# Tuning a minibinder against SsrA-binding protein

The target is SsrA-binding protein from the Parcubacteria group: MEILNKHSARLYQIIKRLNAGIALTGAEVKSCKAGRVNFVGAYCSLSADGAHMMLKNFYIAPYAPAKREQRAYNPYQERVLLLTKQELSFVFGKLKERGITIIPLRLYTNRRLVKCEIGIARGMKKYDKREKLRKEEFARRKQRLVSR

The starting design is a 70-residue minibinder: QEEEDEEEEEEAQRRYQALYQALVERLREAGASNEVVDAAISRLAKKGYESVKPSDVEEIVREVLEEYQQ

Backbone model:
């Protein structure tokens, strides 16, 4: 399974990518594998001491008619991202730079575990967004012509 | 070595996810609100990915249920 945050490439310049574990219940894993997630508005927040990172505003649909999960389940529940101490230290250092945001880039499976790729990113200005979109459109057209 | 590090990381993630699942299940069985569940998840996150143990789950469940008065 692989699900991309399609908005990330249009809104952000990605400086660095990290692969994180993500703490999910069994039901959440099933919803992720079914593609029932939404990246819109999702971002990552590092704790003040740099010891852990949370994925916020990330939607995971409730799975199956599990009555207990439906009753108490929050689809936007904050989730723990699992990073090494070295990775957390690196992010902590990068967050001292102005305009740095950390966003989820994709969910994927690796060896039956759901993983989340996150990007250390900087927001793009409007004219930069238009130029990047034009380049992406041109690259896609070029690739299709070659494939023919 | 890279392969061995990946296996250790995967085992740590599996262990953490099992504790996370147990935490959430215990609180939902107790009728805990989303606010209480979120508080517990935050406390579990503070224990650290590599350091967390089953006793931490027991401690956190007790703490949040007492503090939020279920």

The site spans target strands and loops, with nonpolar side chains such as Ala23, Val80, Leu82 and Leu113 alongside positively charged Arg111 and Lys115. The binder lays its first helix across this surface, while its second helix reaches target His52 and Val80. All the structures and outcomes here are model predictions, not experimental measurements.

Each round mutates the current lead, meaning the best design so far. Mutations are always in the binder, and target residues are identified as such.

1. What happens with threonine in place of Tyr20? This first-helix tyrosine rests against target Ala23, Leu24 and Thr25 and hydrogen-bonds to target Gln77. The predicted effect is strongly negative, and the starting design remains the lead. Thr20 cannot be placed with confidence, so its contacts are unknown. A short, branched side chain may reach this loop poorly, and threonine is also a weak helix former.

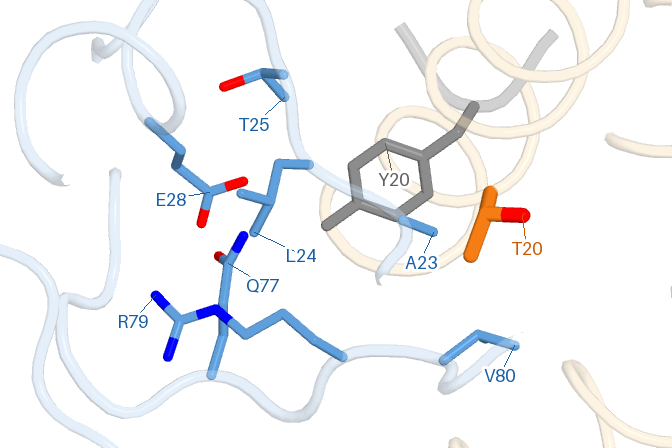
Threonine (orange) in place of Tyr20 (gray), with target residues including Ala23, Leu24, Thr25 and Gln77 in blue. In every panel, a dashed line is a polar contact in that particular model; only those that persist from model to model count as bonds in the text.

2. Does arginine in place of Lys46 make a difference? The lysine sits on the second helix, against target His52. The prediction hardly moves, and lysine stays. Arginine only grazes the histidine, which suggests that close packing there matters little in this design.

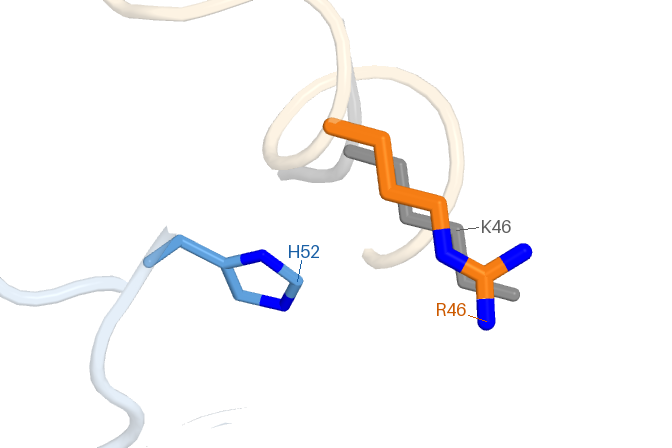
Arginine in place of Lys46, beside target His52.

3. What comes of arginine in place of each of Glu9, Gln21 and Glu25? All lie on the first helix. Neither glutamate has a steady target contact, while Gln21 touches target Thr25 and hydrogen-bonds to the backbone of target Gly26. The modelled interface improves, and this design becomes the current lead. Arg9 meets target Thr84 and forms a salt bridge, a pairing of opposite charges, with target Glu87. Arg21 keeps the Thr25 contact and bonds to the backbone of target Leu24, but Arg25 finds no partner. Elsewhere, binder Arg14 gains contact with target Leu113, and binder Gln17 shifts its backbone bond from target Ile22 to Leu24. The new salt bridge may contribute, but the mutations arrive together and none can claim the gain.

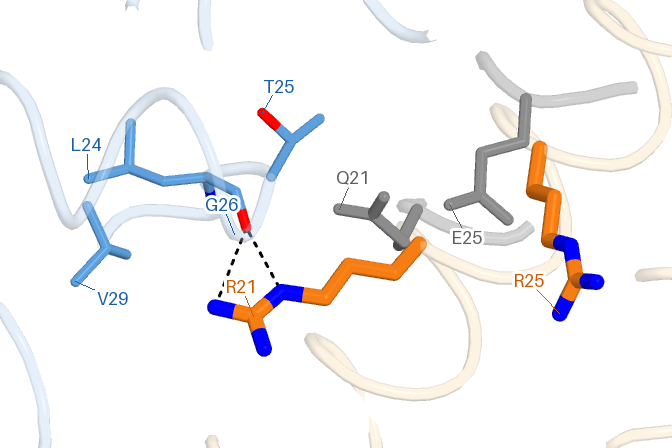
Arginine in place of Gln21 and Glu25, with target Leu24, Thr25, Gly26 and Val29.

4. How does the lead fare with glutamine back in place of Arg21? The arginine bonds to the backbone of target Leu24 and lies against target Thr25. The two designs come out about level, so Arg21 stays. Glutamine makes the same contacts, suggesting that the previous gain does not depend on a positive charge here.

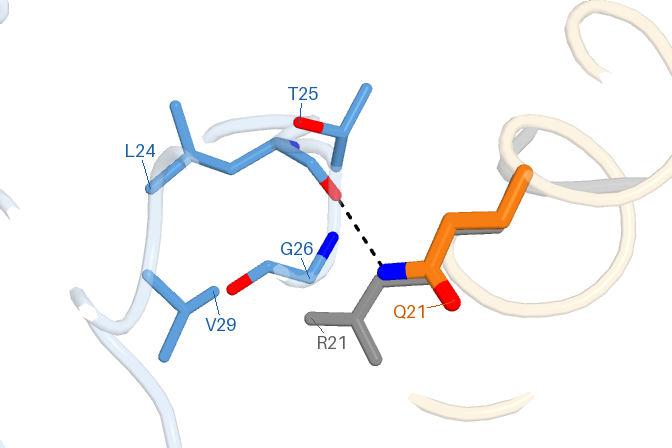
Glutamine in place of Arg21, near target Leu24, Thr25 and Gly26.

5. What does asparagine in place of Glu10 do? In the current lead, this first-helix glutamate leans on target Leu113. The mutant comes out ahead in the prediction and is carried forward. Asn10 keeps that contact and adds a hydrogen bond to target Lys115. A shorter side chain probably puts its polar tip at a better distance from the lysine.

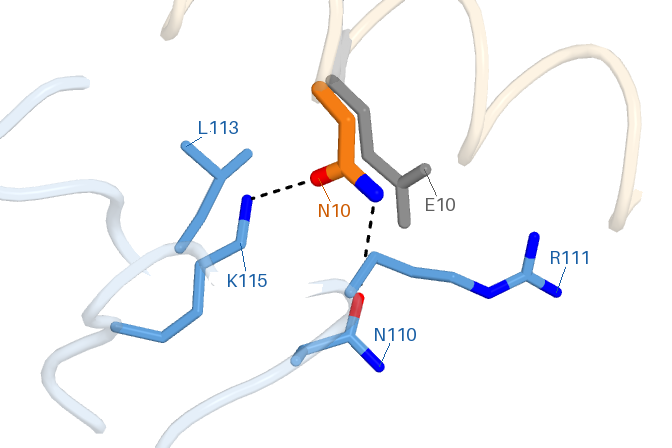
Asparagine in place of Glu10, among target Asn110, Arg111, Leu113 and Lys115.

6. What about glutamine in place of Glu6, together with isoleucine in place of Arg14? On the first helix, Glu6 hydrogen-bonds to target Asn110, while Arg14 bonds to the backbone of target Arg111 and touches target Leu113. The predicted effect is neutral, and neither mutation is kept. Gln6 only brushes target Asn110 and Lys115. Ile14 cannot form the backbone bond but still covers Leu113, so that packing may matter more than the lost hydrogen bonds.

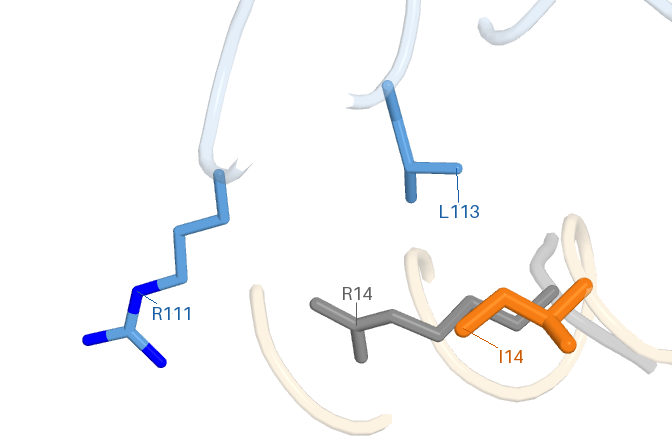
Isoleucine in place of Arg14, with target Arg111 and Leu113.

7. What follows from leucine in place of Glu7, tyrosine in place of Arg9 and glutamine in place of Tyr20? Along the first helix, Glu7 pairs with target Arg111, and Arg9 with target Glu87 and the backbone of target Asn19. Tyr20 covers target Ala23 and Leu24 and bonds to target Gln77. The modelled interface holds about steady, leaving the lead unchanged. Leu7 lies along Arg111, Tyr9 bonds to the backbone of target Gly21 and Leu82, and Gln20 makes only glancing contact with target Ala23 and Val80. Gains may be offsetting losses. In this combination at least, position 20 can do without its aromatic ring.

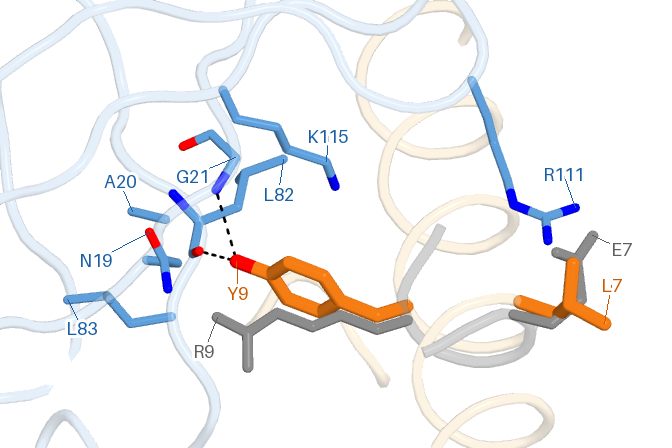
Tyrosine in place of Arg9 and leucine in place of Glu7, with target residues including Asn19, Gly21, Leu82 and Arg111.

8. How does methionine in place of Gln13 play out? This first-helix glutamine nestles among target Gly21, Leu82, Leu113 and Lys115, hydrogen-bonding to that lysine and to the backbone of target Val114. The predicted effect is positive, and Met13 joins the lead. It gives up those hydrogen bonds but stays against Gly21, Leu82 and Leu113. A flexible, nonpolar side chain probably suits this leucine-lined spot better than an amide, which must shed water to be buried. Nearby shifts may also count: binder Glu6 gains a salt bridge to target Lys115, and binder Gln17 adds contacts with target Ile22 and Ala23. Binder Tyr20 loses its bond to target Gln77, which therefore seems dispensable.

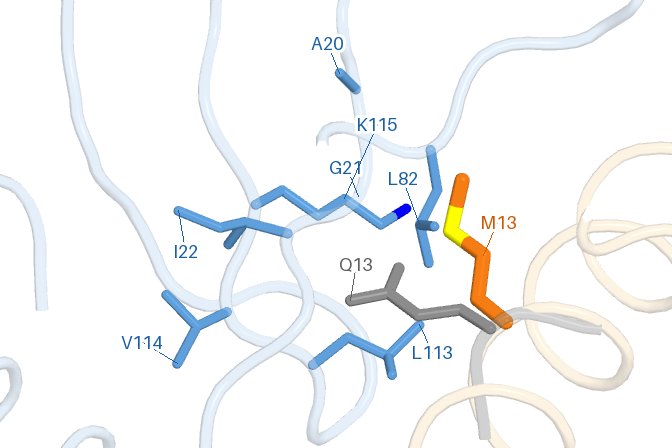
Methionine in place of Gln13, with target residues including Gly21, Leu82, Leu113 and Lys115.

9. What is the effect of aspartate in place of Asn10 and glutamine in place of Glu50? Asn10 touches target Leu113 and bonds to target Lys115, while Glu50, in a binder loop, rests on target Thr84. The prediction is essentially a tie, and the lead stands. Asp10 keeps the packing and turns the hydrogen bond into a salt bridge, while Gln50 scarcely reaches Thr84. Binder Glu6 loses its own bridge to Lys115, so the lysine may simply have traded partners.

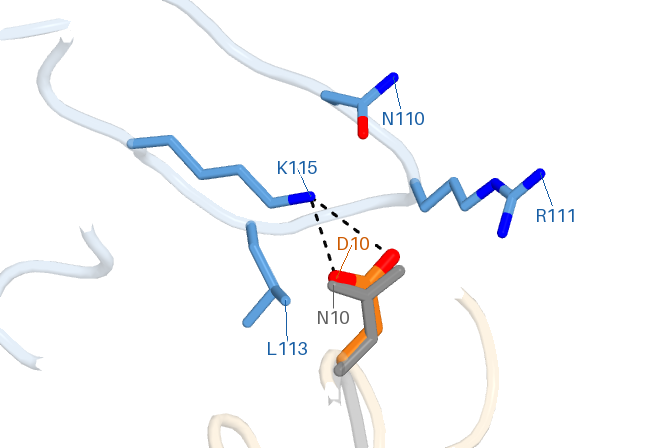
Aspartate in place of Asn10, among target Asn110, Arg111, Leu113 and Lys115.

10. What happens with arginine in place of Tyr20 and glutamate in place of Lys46? The tyrosine lies over target Ala23 and Leu24, and the lysine against target His52. The modelled interface deteriorates sharply, and both mutations are dropped. Arg20 only skims the surface that tyrosine covered, and Glu46 brings a negative charge close to target Asp49. Binder Tyr16, Gln17 and Arg21 also lose contacts along target residues 23 to 25. Lost packing and charge repulsion are both plausible causes, and this round cannot separate them.

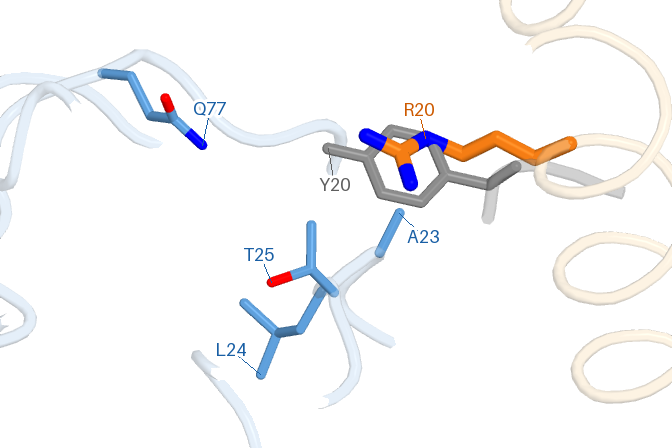
Arginine in place of Tyr20, with target Ala23, Leu24, Thr25 and Gln77.

11. How do serine in place of Asn10 and leucine in place of Gln17 fare together? Asn10 contacts target Leu113 and Lys115. Gln17, farther along the same helix, touches target Ala23 and bonds to the backbone of target Ile22 and Leu24. The pair comes out ahead in the prediction, and both enter the current lead. Ser10 retains the hydrogen bond to Lys115 and now sits against target Arg111, as does binder Glu6. Leu17 exchanges backbone bonds for nonpolar contact with Ala23 and Leu24. That echoes the trade at position 13 and may help for the same reason, although the serine could equally be responsible.

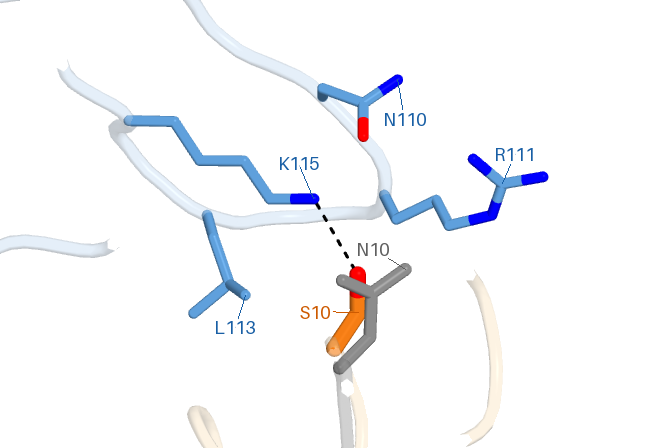
Serine in place of Asn10, with target Asn110, Arg111, Leu113 and Lys115.

12. What do arginine in place of Lys46 and glutamate in place of Ser51 bring? Lys46 now forms a salt bridge with target Asp49, while Ser51, in a loop, just brushes target Lys85. The predicted effect is negligible, so neither is adopted. Arg46 preserves the bridge, and Glu51 adds another to Lys85. Water competes well for charges at a protein surface, which may explain why the new pair yields so little.

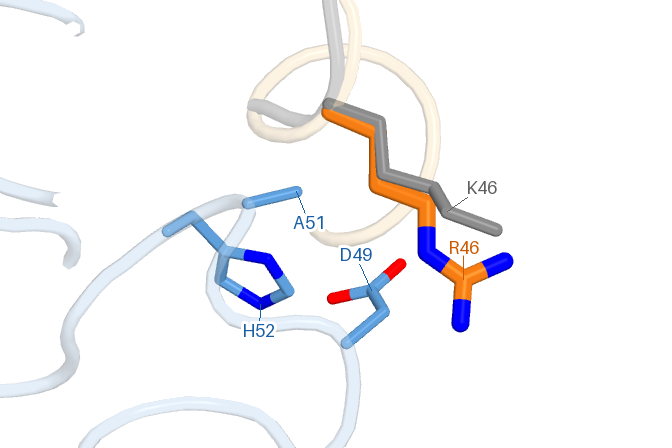
Arginine in place of Lys46, near target Asp49, Ala51 and His52.

13. Does glutamate in place of Arg14 change the picture? The arginine touches target Leu113 and bonds to the backbone of target Arg111, but sits near the like charge of target Arg112. The mutant finishes about even in the prediction, and Arg14 remains. Glu14 forms a salt bridge with Arg112 and still touches Leu113. Better charge matching may be balanced by the lost backbone bond, or the shared packing may be what counts.

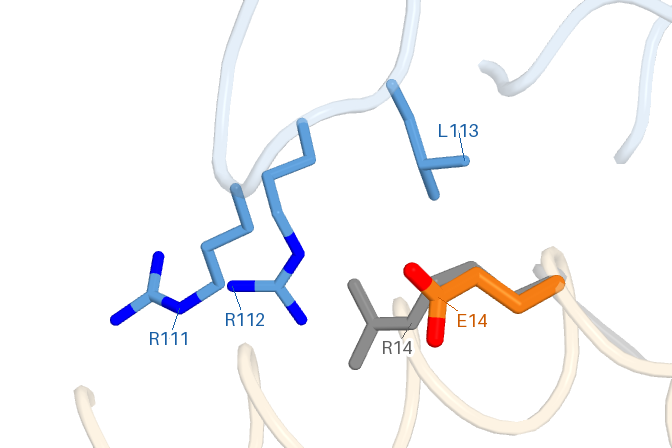
Glutamate in place of Arg14, with target Arg111, Arg112 and Leu113.

14. What does arginine in place of Lys46 do on its own in this lead? The lysine is paired with target Asp49, whereas in round 2 it lay against target His52. The modelled interface is much the same, and lysine is retained. Arginine forms the same salt bridge, so either positive side chain appears to serve.

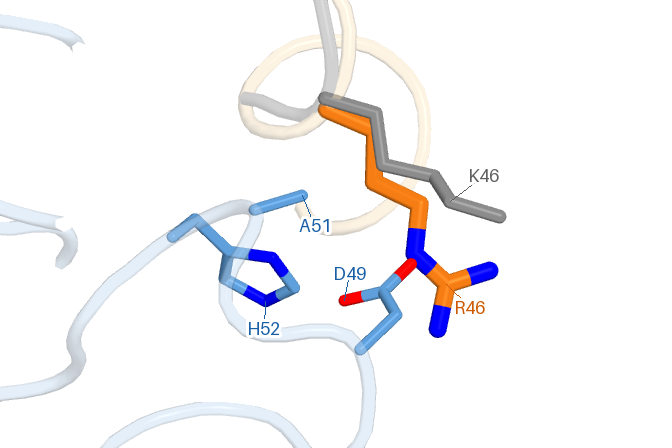
Arginine in place of Lys46, alongside target Asp49, Ala51 and His52.

15. How about aspartate in place of Glu2? This residue, at the start of the first helix, has no lasting contact with the target. The prediction shows no real change, and the lead keeps Glu2. Aspartate finds no partner either, which probably explains the result.

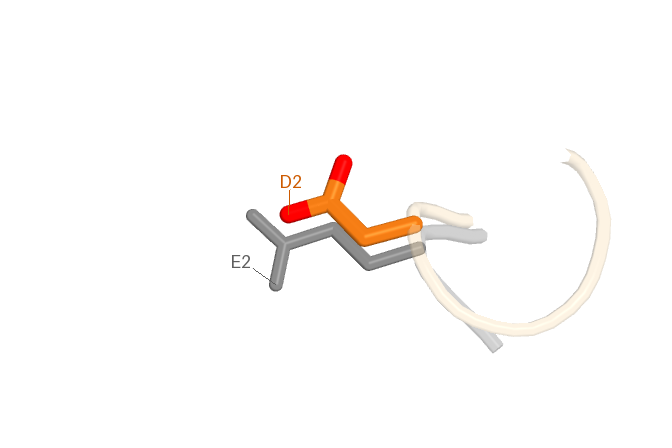
Aspartate in place of Glu2, with no target residue close enough to be shown.

16. What comes of glutamine in place of Glu50 by itself? The loop glutamate rests against target Thr84. The predicted effect is neutral, and the mutation is set aside. Gln50 makes only faint contact with target Thr84 and Lys85, suggesting that neither the charge nor the packing of Glu50 contributes much.

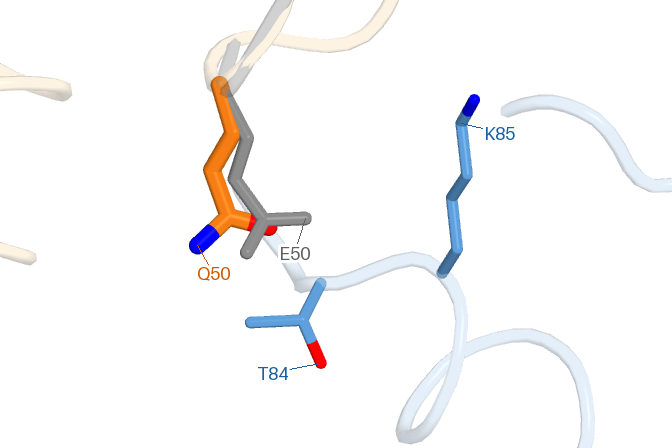
Glutamine in place of Glu50, beside target Thr84 and Lys85.

17. What happens when aspartate in place of Glu2 is combined with arginine in place of Lys46? Glu2 has no steady partner, and Lys46 pairs with target Asp49. The design comes out level with the current lead, which stays. Asp2 remains unengaged and Arg46 keeps the salt bridge, just as each does alone.

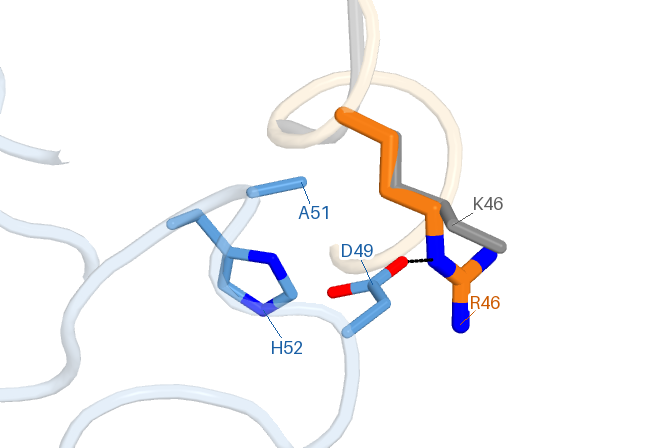
Arginine in place of Lys46, with target Asp49, Ala51 and His52.

The best design overall is the lead from round 11: QEEEDEEERSEAMRRYLALYRALVRRLREAGASNEVVDAAISRLAKKGYESVKPSDVEEIVREVLEEYQQ

It carries arginine in place of Glu9, Gln21 and Glu25, serine in place of Glu10, methionine in place of Gln13 and leucine in place of Gln17. It comes out far ahead of the starting design in the prediction, and its interface is modelled with confidence.

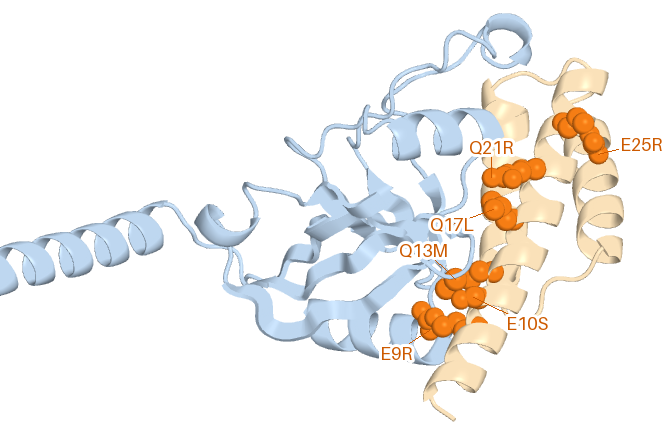
The final complex, with the target in pale blue, the binder in pale orange and the side chains that differ from the start as orange spheres.

So what does this target want from a binder? The predictions favor a nonpolar middle on the first helix. The clearest case is methionine at position 13, against target Gly21, Leu82 and Leu113. Binder Leu17 and Tyr20 extend the cover over target Ala23 and Leu24, although the leucine is never tested alone. Binder Tyr16, Ala45 and Tyr49 add packing around target Val80 and Leu82, but no round probes them.

Around that middle, the predictions favor a short polar side chain at position 10 that can hydrogen-bond to target Lys115. Binder Glu6 and Glu7 pair with target Lys115 and Arg111, and binder Arg9 with target Glu87, though none is shown to be essential. Position 46 takes lysine or arginine opposite target Asp49, position 21 takes arginine or glutamine, and position 14 tolerates varied side chains that stay against target Leu113.

The predictions argue most directly against threonine at position 20, and also against combining arginine there with glutamate at position 46. They give little reason to chase extra salt bridges: those introduced at positions 10, 14 and 51 leave the modelled interface about where it was.